Designing a minibinder against a DUF5817 domain-containing protein

The surface that the binder covered lay near the C-terminus of the target, a DUF5817 domain-containing protein from unclassified Euryarchaeota. There, short strands and adjoining loops presented a tyrosine and a valine among polar side chains and exposed backbone groups.

Target sequence: MRYGVIVCPRCGMAKGVETRKKTTMCQCGREIKLRRMKLRFQTDSPKELAESVGRANAAIRGGEQLPPEKRPRKKEPYSAIAERSQHAKDPVDRMQLIAQALTDLKGEFTEEDLGKVLQSLGKSSPKDMVAKLQQLNLIYETAEGKFRSV

Starting 93-residue binder: NKMKEFLKELEKVLEDPKGRKKDRRKLKRAARRLRREFKDIEKLSKRKKKRYIRQVINILIQLLKGKLSKKLRENTLKNLEKLREEYEKIKNQ

Folding the sequences together gives this model.
Amino acid sequence: MRYGVIVCPRCGMAKGVETRKKTTMCQCGREIKLRRMKLRFQTDSPKELAESVGRANAAIRGGEQLPPEKRPRKKEPYSAIAERSQHAKDPVDRMQLIAQALTDLKGEFTEEDLGKVLQSLGKSSPKDMVAKLQQLNLIYETAEGKFRSV
Amino acid sequence: NKMKEFLKELEKVLEDPKGRKKDRRKLKRAARRLRREFKDIEKLSKRKKKRYIRQVINILIQLLKGKLSKKLRENTLKNLEKLREEYEKIKNQ
Repeated sequence: MRYGVIVCPRCGMAKGVETRKKTTMCQCGREIKLRRMKLRFQTDSPKELAESVGRANAAIRGGEQLPPEKRPRKKEPYSAIAERSQHAKDPVDRMQLIAQALTDLKGEFTEEDLGKVLQSLGKSSPKDMVAKLQQLNLIYETAEGKFRSV
Repeated sequence: NKMKEFLKELEKVLEDPKGRKKDRRKLKRAARRLRREFKDIEKLSKRKKKRYIRQVINILIQLLKGKLSKKLRENTLKNLEKLREEYEKIKNQ
């Protein structure tokens, strides 16, 4: 998970953080070491992070206790692949990352599997992406309609 | 040295007259060039070995795009899977 919610030990306000960072600065001025903090609600979505921070702060101001940390619900595997692929800056690298992740997930993937990832990105044309991946030698057909990434 | 033996076998496969003629010569030249450039695969650096394996993988992918006999296709896929596993092992080191 790329993002998480913490509660500042000094001011008590909820704050969103990147889980890869070692430290963060609260708006109250406190430097917080993330290795010492319990990450509440984790997500790969900046929108979900912002919503969760807002909900947590509203609950804090209302005197509610935050719920105990729950392990975040695993996202649908295709949505998780789509979100991870958005970290790639280059379109070819993005396509390769998608193909590699589908291969890791299923061993062999189909045009339909690729379509589920593209639907999560708000895109269409899995057929065109298969053709581009084949042209670039990034995937190969193991059986009719089944592919594996290099 | 399994990779060297595989390249020799690949060259023999590419000489098979049952394959499509127009791509056969390009792939044959590519396989011969790789074999010459990588005389002793075990002495190669990690980076060069990875590049060599990827180039062989690319040749096999190109071969699969053509029409192959059932036996040739199965053999090509088998060797491609072995190389893919080796490539991933080196990449993760």

All structures and effects on binding described here were computed, and none was measured in a laboratory.

Helices 3 and 4 of the binder formed the starting interface. Its I61, L64, L77, L80 and R84 gathered around target Y140, while R54 and I57 rested on target V150. Below, swapped residues always belong to the binder and their contact partners to the target.

1. The first variant combined R54→L, L64→R, R84→Y and E88→F. R54 and R84 had hydrogen-bonded to the backbone of N137 and S149, respectively, L64 had rested on Y140, and E88 had grazed V150. The variant underperformed the starting design in silico. It had no reliable placement on the target, perhaps because leucine and tyrosine could not reproduce the arginines' backbone bonds.

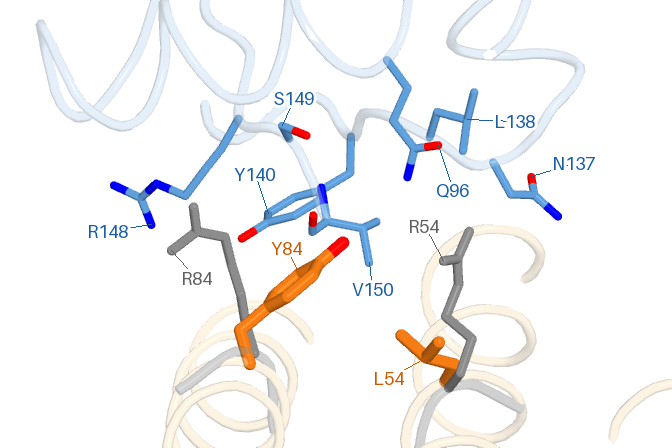
R84→Y and R54→L overlaid on the earlier pose near target N137, Y140 and V150, with old side chains gray, new ones orange and target residues blue. Each close-up shows one of several predicted models, with close polar atoms joined by dashes; the description keeps to bonds found in a majority of the models.

2. Two charges in the starting design were reversed by K48→E and E88→K. K48 had no lasting target contact, and E88 only brushed V150. This pair was expected to enhance affinity, and the variant became the current lead. E48 remained out of contact, but K88 formed a salt bridge with D104. Offering a positive charge to that aspartate was the likeliest benefit, although the swaps were not tested separately.

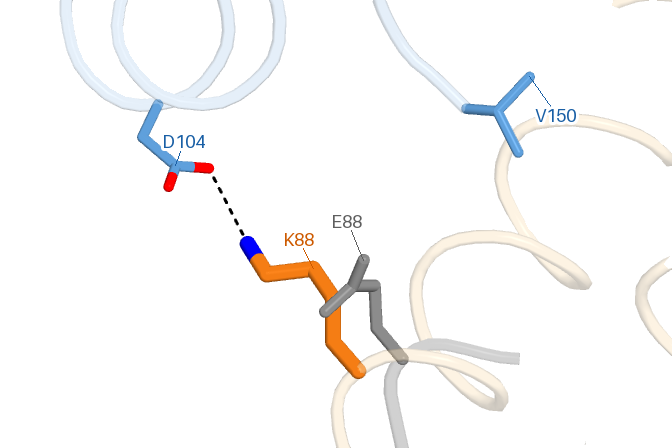
E88→K beside target D104 and V150.

3. The swaps L64→I, R73→N, L77→E and K88→R altered two leucines touching Y140, an arginine bonded to the E141 backbone, and the partner of D104. The variant underperformed the current lead by a wide margin in silico. Its binding position was uncertain. Glutamate at 77 would have brought a charge against the aromatic ring, one plausible cost among several.

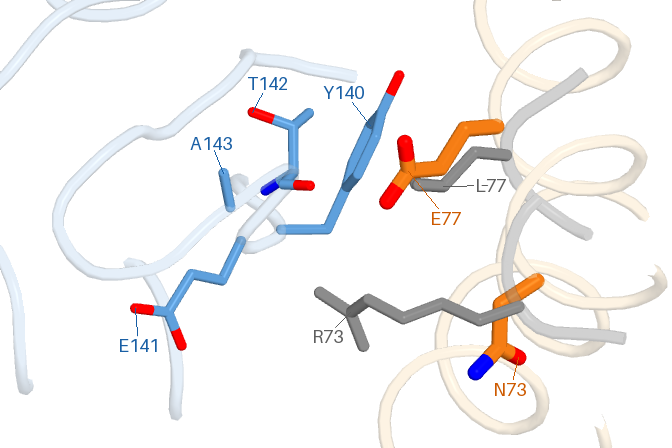
L77→E and R73→N overlaid on the earlier pose near target Y140, E141 and T142.

4. Helix 4 received L77→I, L80→A, R84→Y and K88→E. The old residues at 77, 80 and 84 all met Y140, and K88 paired with D104. A large reduction in affinity was expected, and no dependable complex emerged. Alanine probably left Y140 less covered, while glutamate would have faced D104 with a like charge.

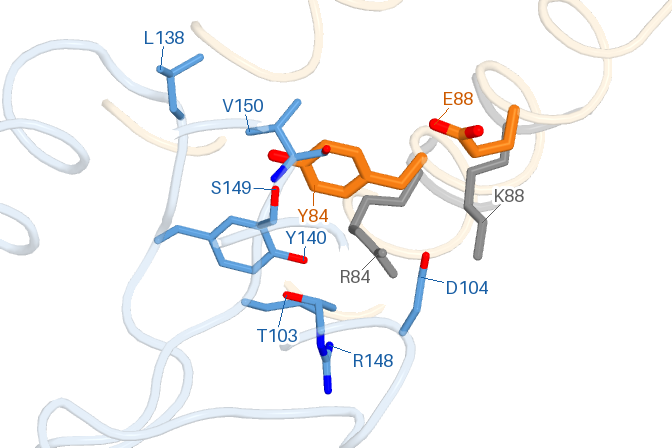
R84→Y and K88→E overlaid on the earlier pose near target D104, Y140 and S149.

5. N58→Q lengthened a side chain that skimmed N137, and L80→I reshaped one lying against Y140. In silico, this variant underperformed the current lead. Q58 hydrogen-bonded to both the side chain and backbone of N137, and I80 still reached Y140, but binder R84 lost touch with V150. Isoleucine branches closer to the backbone than leucine and may have disturbed nearby packing enough to outweigh the new bonds.

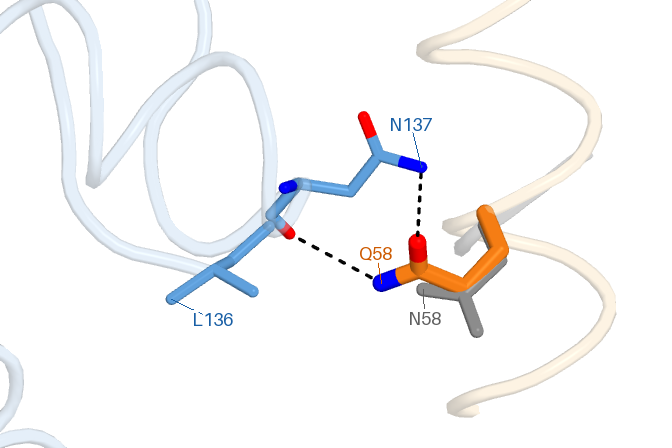
N58→Q beside target L136 and N137.

6. This variant carried I57→M, N58→D, L77→F and E81→F. I57 had touched V150, N58 had grazed N137, L77 had met Y140 and T142, and E81 had formed a salt bridge with R148. The swaps were expected to reduce affinity sharply. The binder found no convincing position, possibly because the phenylalanines crowded the surface and removed the charge pairing with R148.

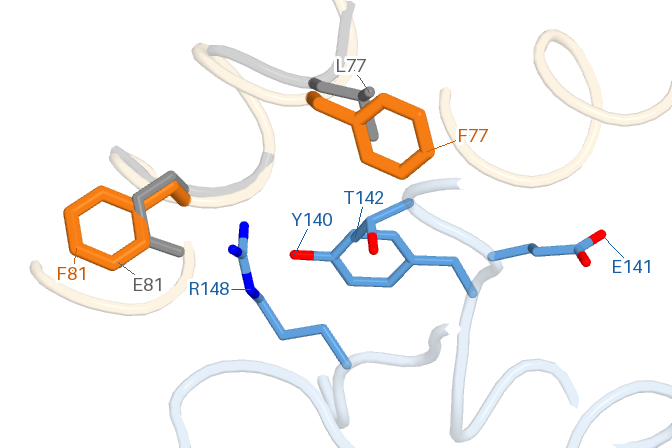
L77→F and E81→F overlaid on the earlier pose near target Y140, T142 and R148.

7. I61→L, L80→V and R84→M changed residues surrounding Y140, while K88→L replaced the lysine facing D104. The combination underperformed badly in silico, leaving the binding mode unresolved. Nonpolar side chains at 84 and 88 could supply neither the bond to the S149 backbone nor the salt bridge, which may explain the loss.

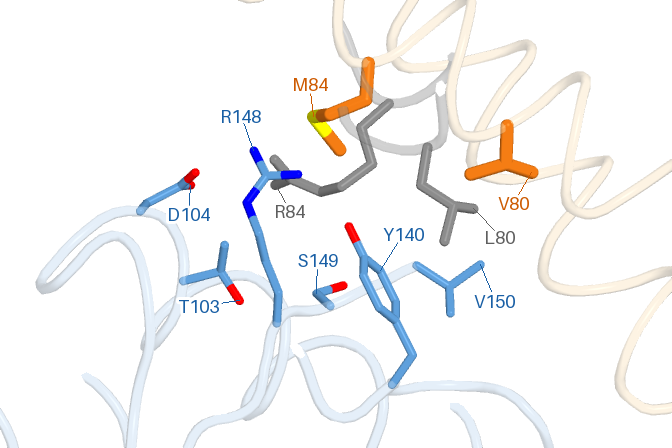
R84→M and L80→V near target Y140, S149 and V150.

8. R54→A, L77→F, L80→G and E81→D were made together. R54 had leaned on V150, both leucines on Y140, and E81 had paired with R148. Affinity was expected to fall steeply, and the model could not place the binder with confidence. Glycine removes a side chain entirely and tends to weaken helices, while aspartate may have been too short to reach R148.

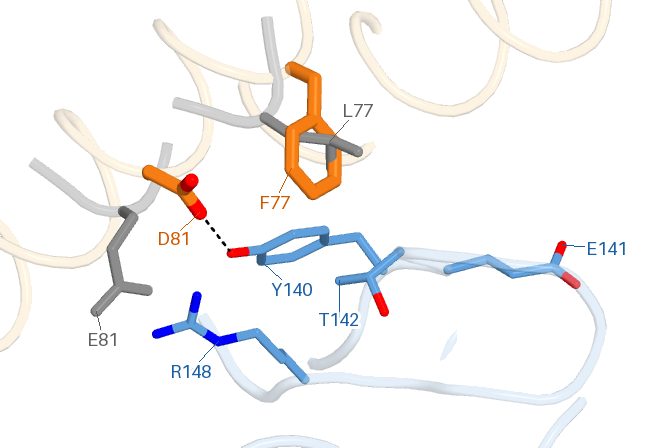
L77→F and E81→D near target Y140, T142 and R148.

9. The swaps were I57→A, Q62→E, L80→Y and K88→R, at positions that had contacted V150, N137, Y140 and D104, respectively. Against the current lead, the variant greatly underperformed in silico. No trustworthy arrangement was found. Alanine may have left a gap over V150, and tyrosine may have been too bulky beside Y140.

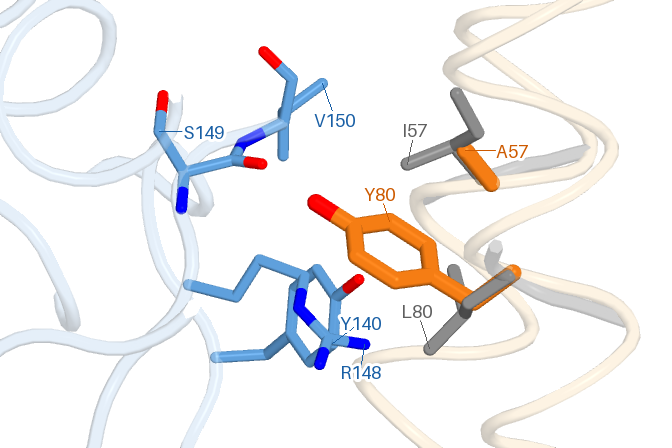
L80→Y and I57→A overlaid on the earlier pose near target Y140 and V150.

10. K50→M, I57→V, N58→Q and K91→Q came next. K50 had no regular partner, I57 lay on V150, and N58 and K91 made glancing contact with N137 and Q100. The variant outperformed in silico and became the current lead, retaining E48 and K88.

V57 kept the V150 contact and Q58 settled against N137, while M50 and Q91 had no persistent partners. Binder I61 gained I139 and R84 gained T103, although L77 left T142 and R84 no longer lay against R148. A smaller residue at 57 and a longer one at 58 may have seated helix 3 better. Since Q58 also appeared in variant 5, suspicion for that earlier loss shifted toward I80.

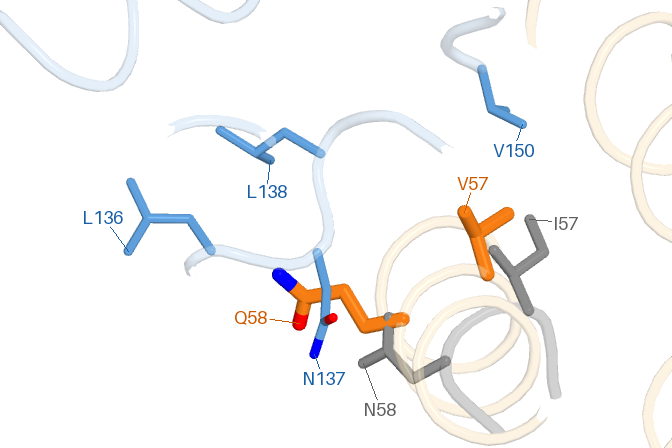
N58→Q and I57→V beside target N137, L138 and V150.

11. G19→L changed a loop residue with no stable target contact, and L80→I again altered a neighbor of Y140. Together they were expected to reduce affinity severely. The binder's placement became unreliable. Both variants containing I80 had now lost ground, suggesting that leucine's shape mattered here, though the loop swap could also have contributed.

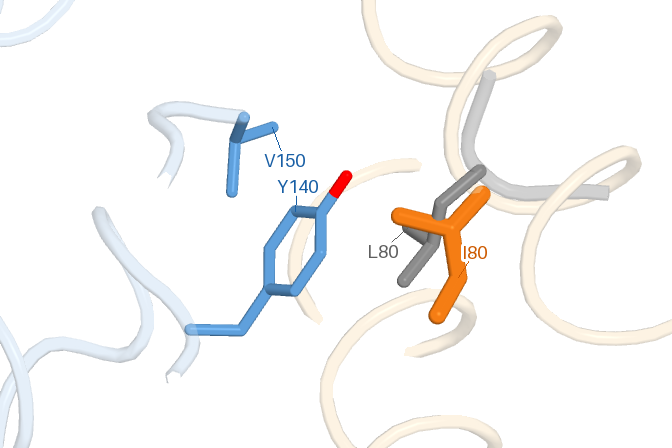
L80→I near target Y140 and V150.

12. G19→L was combined with V56→M, I61→A and T76→A. Of the old residues, only I61 had consistently touched the target, at N137, I139 and Y140. This set was expected to enhance affinity, and all four swaps passed into the current lead.

The binder shifted, with A61 still touching Y140 and the other new residues out of contact. Binder R54 gained a hydrogen bond to the L136 backbone and lay along N137 and L138. In exchange, Q62 lost its bond to N137, L64 left Y140, and K65 released the Q134 backbone. The small alanine may have allowed this repositioning, but its effect was not isolated. The tolerance of L19 here pointed further toward I80 as the problem in variant 11.

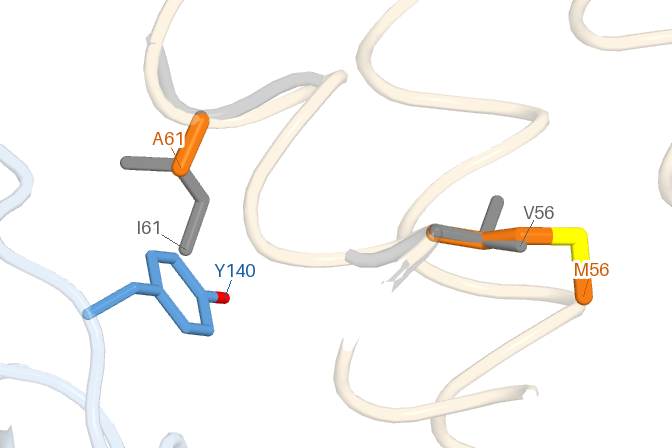
I61→A and V56→M with target Y140, the old binder overlaid on the new pose.

13. The next variant carried Q58→N, E81→I, R84→F and Q91→I. In the current lead, Q58 bonded to the I139 backbone, E81 paired with R148, R84 bonded to the S149 backbone, and Q91 bonded to Q100. The variant underperformed markedly in silico and lacked a well-defined docking position. Three polar side chains had become nonpolar and the fourth was shorter, probably stripping away interactions that oriented the helices.

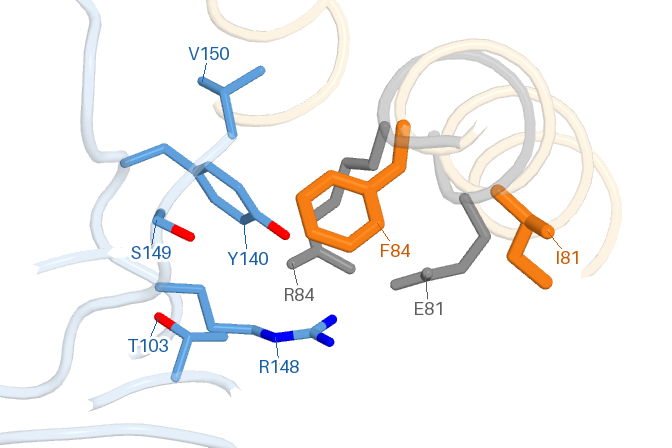
R84→F and E81→I overlaid on the earlier pose near target Y140, R148 and S149.

14. R54→K, K65→E, L80→Y and Y87→D changed both interface helices. R54 had bonded to the L136 backbone, K65 had paired with E141, L80 had met Y140, and Y87 had bonded to Q96 while resting on V150. A major drop in affinity was expected. No credible complex formed in the model. Glutamate at 65 would likely repel E141, and aspartate at 87 lacked the tyrosine's reach and nonpolar surface.

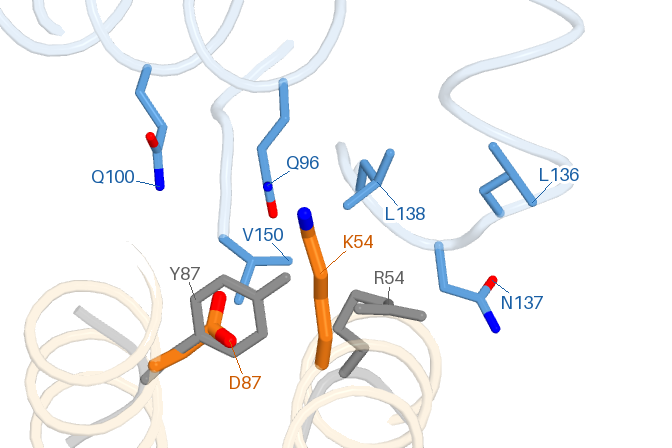
R54→K and Y87→D overlaid on the earlier pose near target Q96, L136 and V150.

15. P17→R and M56→V, at positions without steady contacts, accompanied Q58→N and R84→F. Q58 had engaged N137 and I139, and R84 had engaged Y140, S149 and V150. In silico, the variant underperformed substantially.

The binder moved, and F84, like R17 and V56, made no lasting contact. N58 touched N137 but missed the I139 backbone, while the R54 bond to L136 and the K65 salt bridge disappeared. Arginine's combination of a long stem and a hydrogen-bonding tip appeared hard to replace at 84, despite its proximity to positively charged R148.

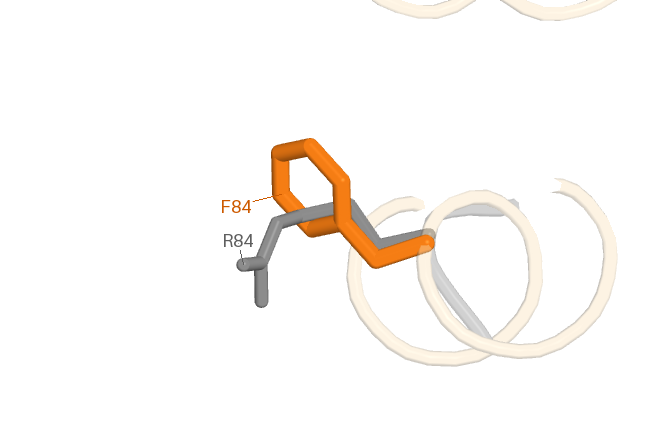
R84→F, with the old binder overlaid on the new pose.

16. Y87→N and K88→D replaced neighboring residues, the first contacting Q96 and V150 and the second D104. These swaps were expected to reduce affinity greatly, and the binding geometry became uncertain. Asparagine was probably too small to span the tyrosine's contacts, and aspartate placed a negative charge where D104 appeared to favor a positive one.

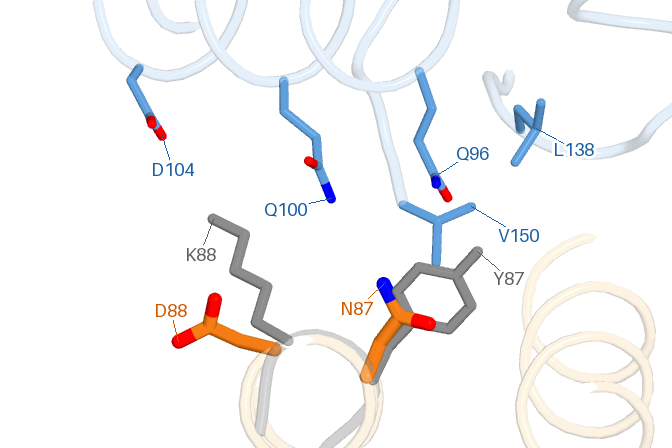
Y87→N and K88→D overlaid on the earlier pose near target Q96, D104 and V150.

17. This variant combined R54→E, K65→M, L80→M and R84→S. The arginines had bonded to the backbone at L136 and S149, K65 had paired with E141, and L80 had rested on Y140. It underperformed heavily in silico, with no secure placement. Glutamate cannot donate a hydrogen bond to a backbone carbonyl, serine is short, and methionine cannot form a salt bridge, so several anchors were probably lost together.

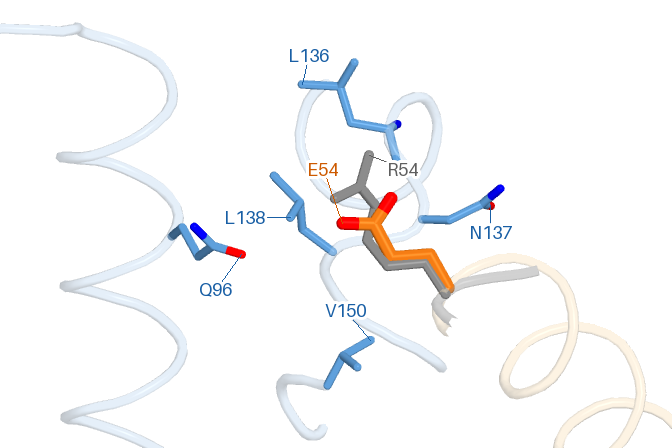
R54→E overlaid on the earlier pose near target L136, N137 and L138.

18. Q55→W, K65→N, Y87→W and Q91→R replaced a light touch on N137, the salt bridge to E141, and hydrogen bonds to Q96 and Q100. The expected result was a large reduction in affinity.

In a shifted pose, N65 bonded to Q134 and the I139 backbone, and binder Q62, L64 and R73 regained target contacts. However, W55, W87 and R91 found no regular partners, and R54 lost its hold on L136, N137 and L138. The gains apparently could not offset the losses around positions 54, 87 and 91.

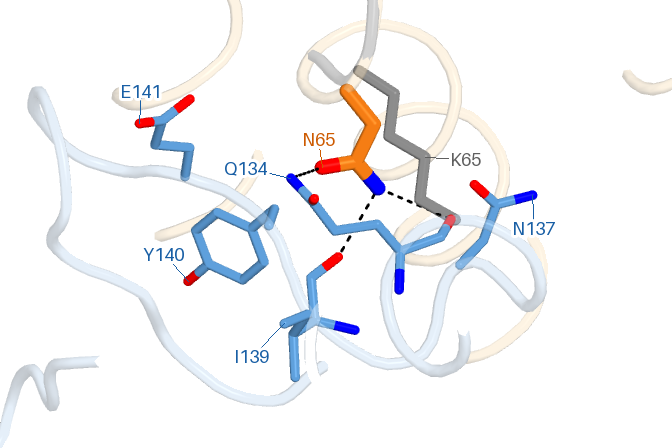
K65→N near target Q134, I139 and E141, with the old binder overlaid on the new pose.

Variant 12 was the best design overall. It far outperformed the starting binder in silico and had a confidently predicted interface. It carried G19→L, K48→E, K50→M, V56→M, I57→V, N58→Q, I61→A, T76→A, E88→K and K91→Q.

Final binder: NKMKEFLKELEKVLEDPKLRKKDRRKLKRAARRLRREFKDIEKLSKREKMRYIRQMVQILAQLLKGKLSKKLRENALKNLEKLREEYKKIQNQ

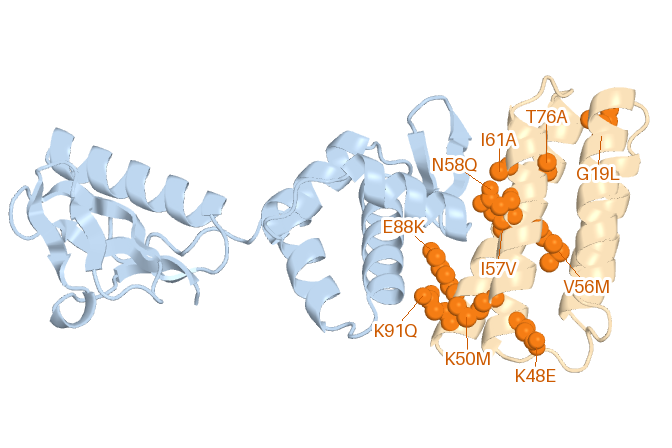
The final complex, with the target pale blue, the binder pale orange and side chains differing from the start shown as orange spheres.

For this target, the predictions favored a compact nonpolar center over Y140 and V150, supplied by valine at binder position 57, alanine at 61 and leucine at 80. Around it, they favored long hydrogen-bonding side chains, with R54, Q58 and R84 reaching the target backbone at L136, I139 and S149, and Y87 and Q91 reaching Q96 and Q100. Complementary charges completed the interface, with lysines at 65 and 88 facing E141 and D104, and glutamate at 81 facing R148.

The predictions disfavored acidic residues at 65 and 88, nonpolar residues at 81, bulky aromatics at 84, and every tested replacement of R54, L80, R84 or Y87. Because all swaps came in groups, these preferences are inferences from recurring patterns rather than separately established effects.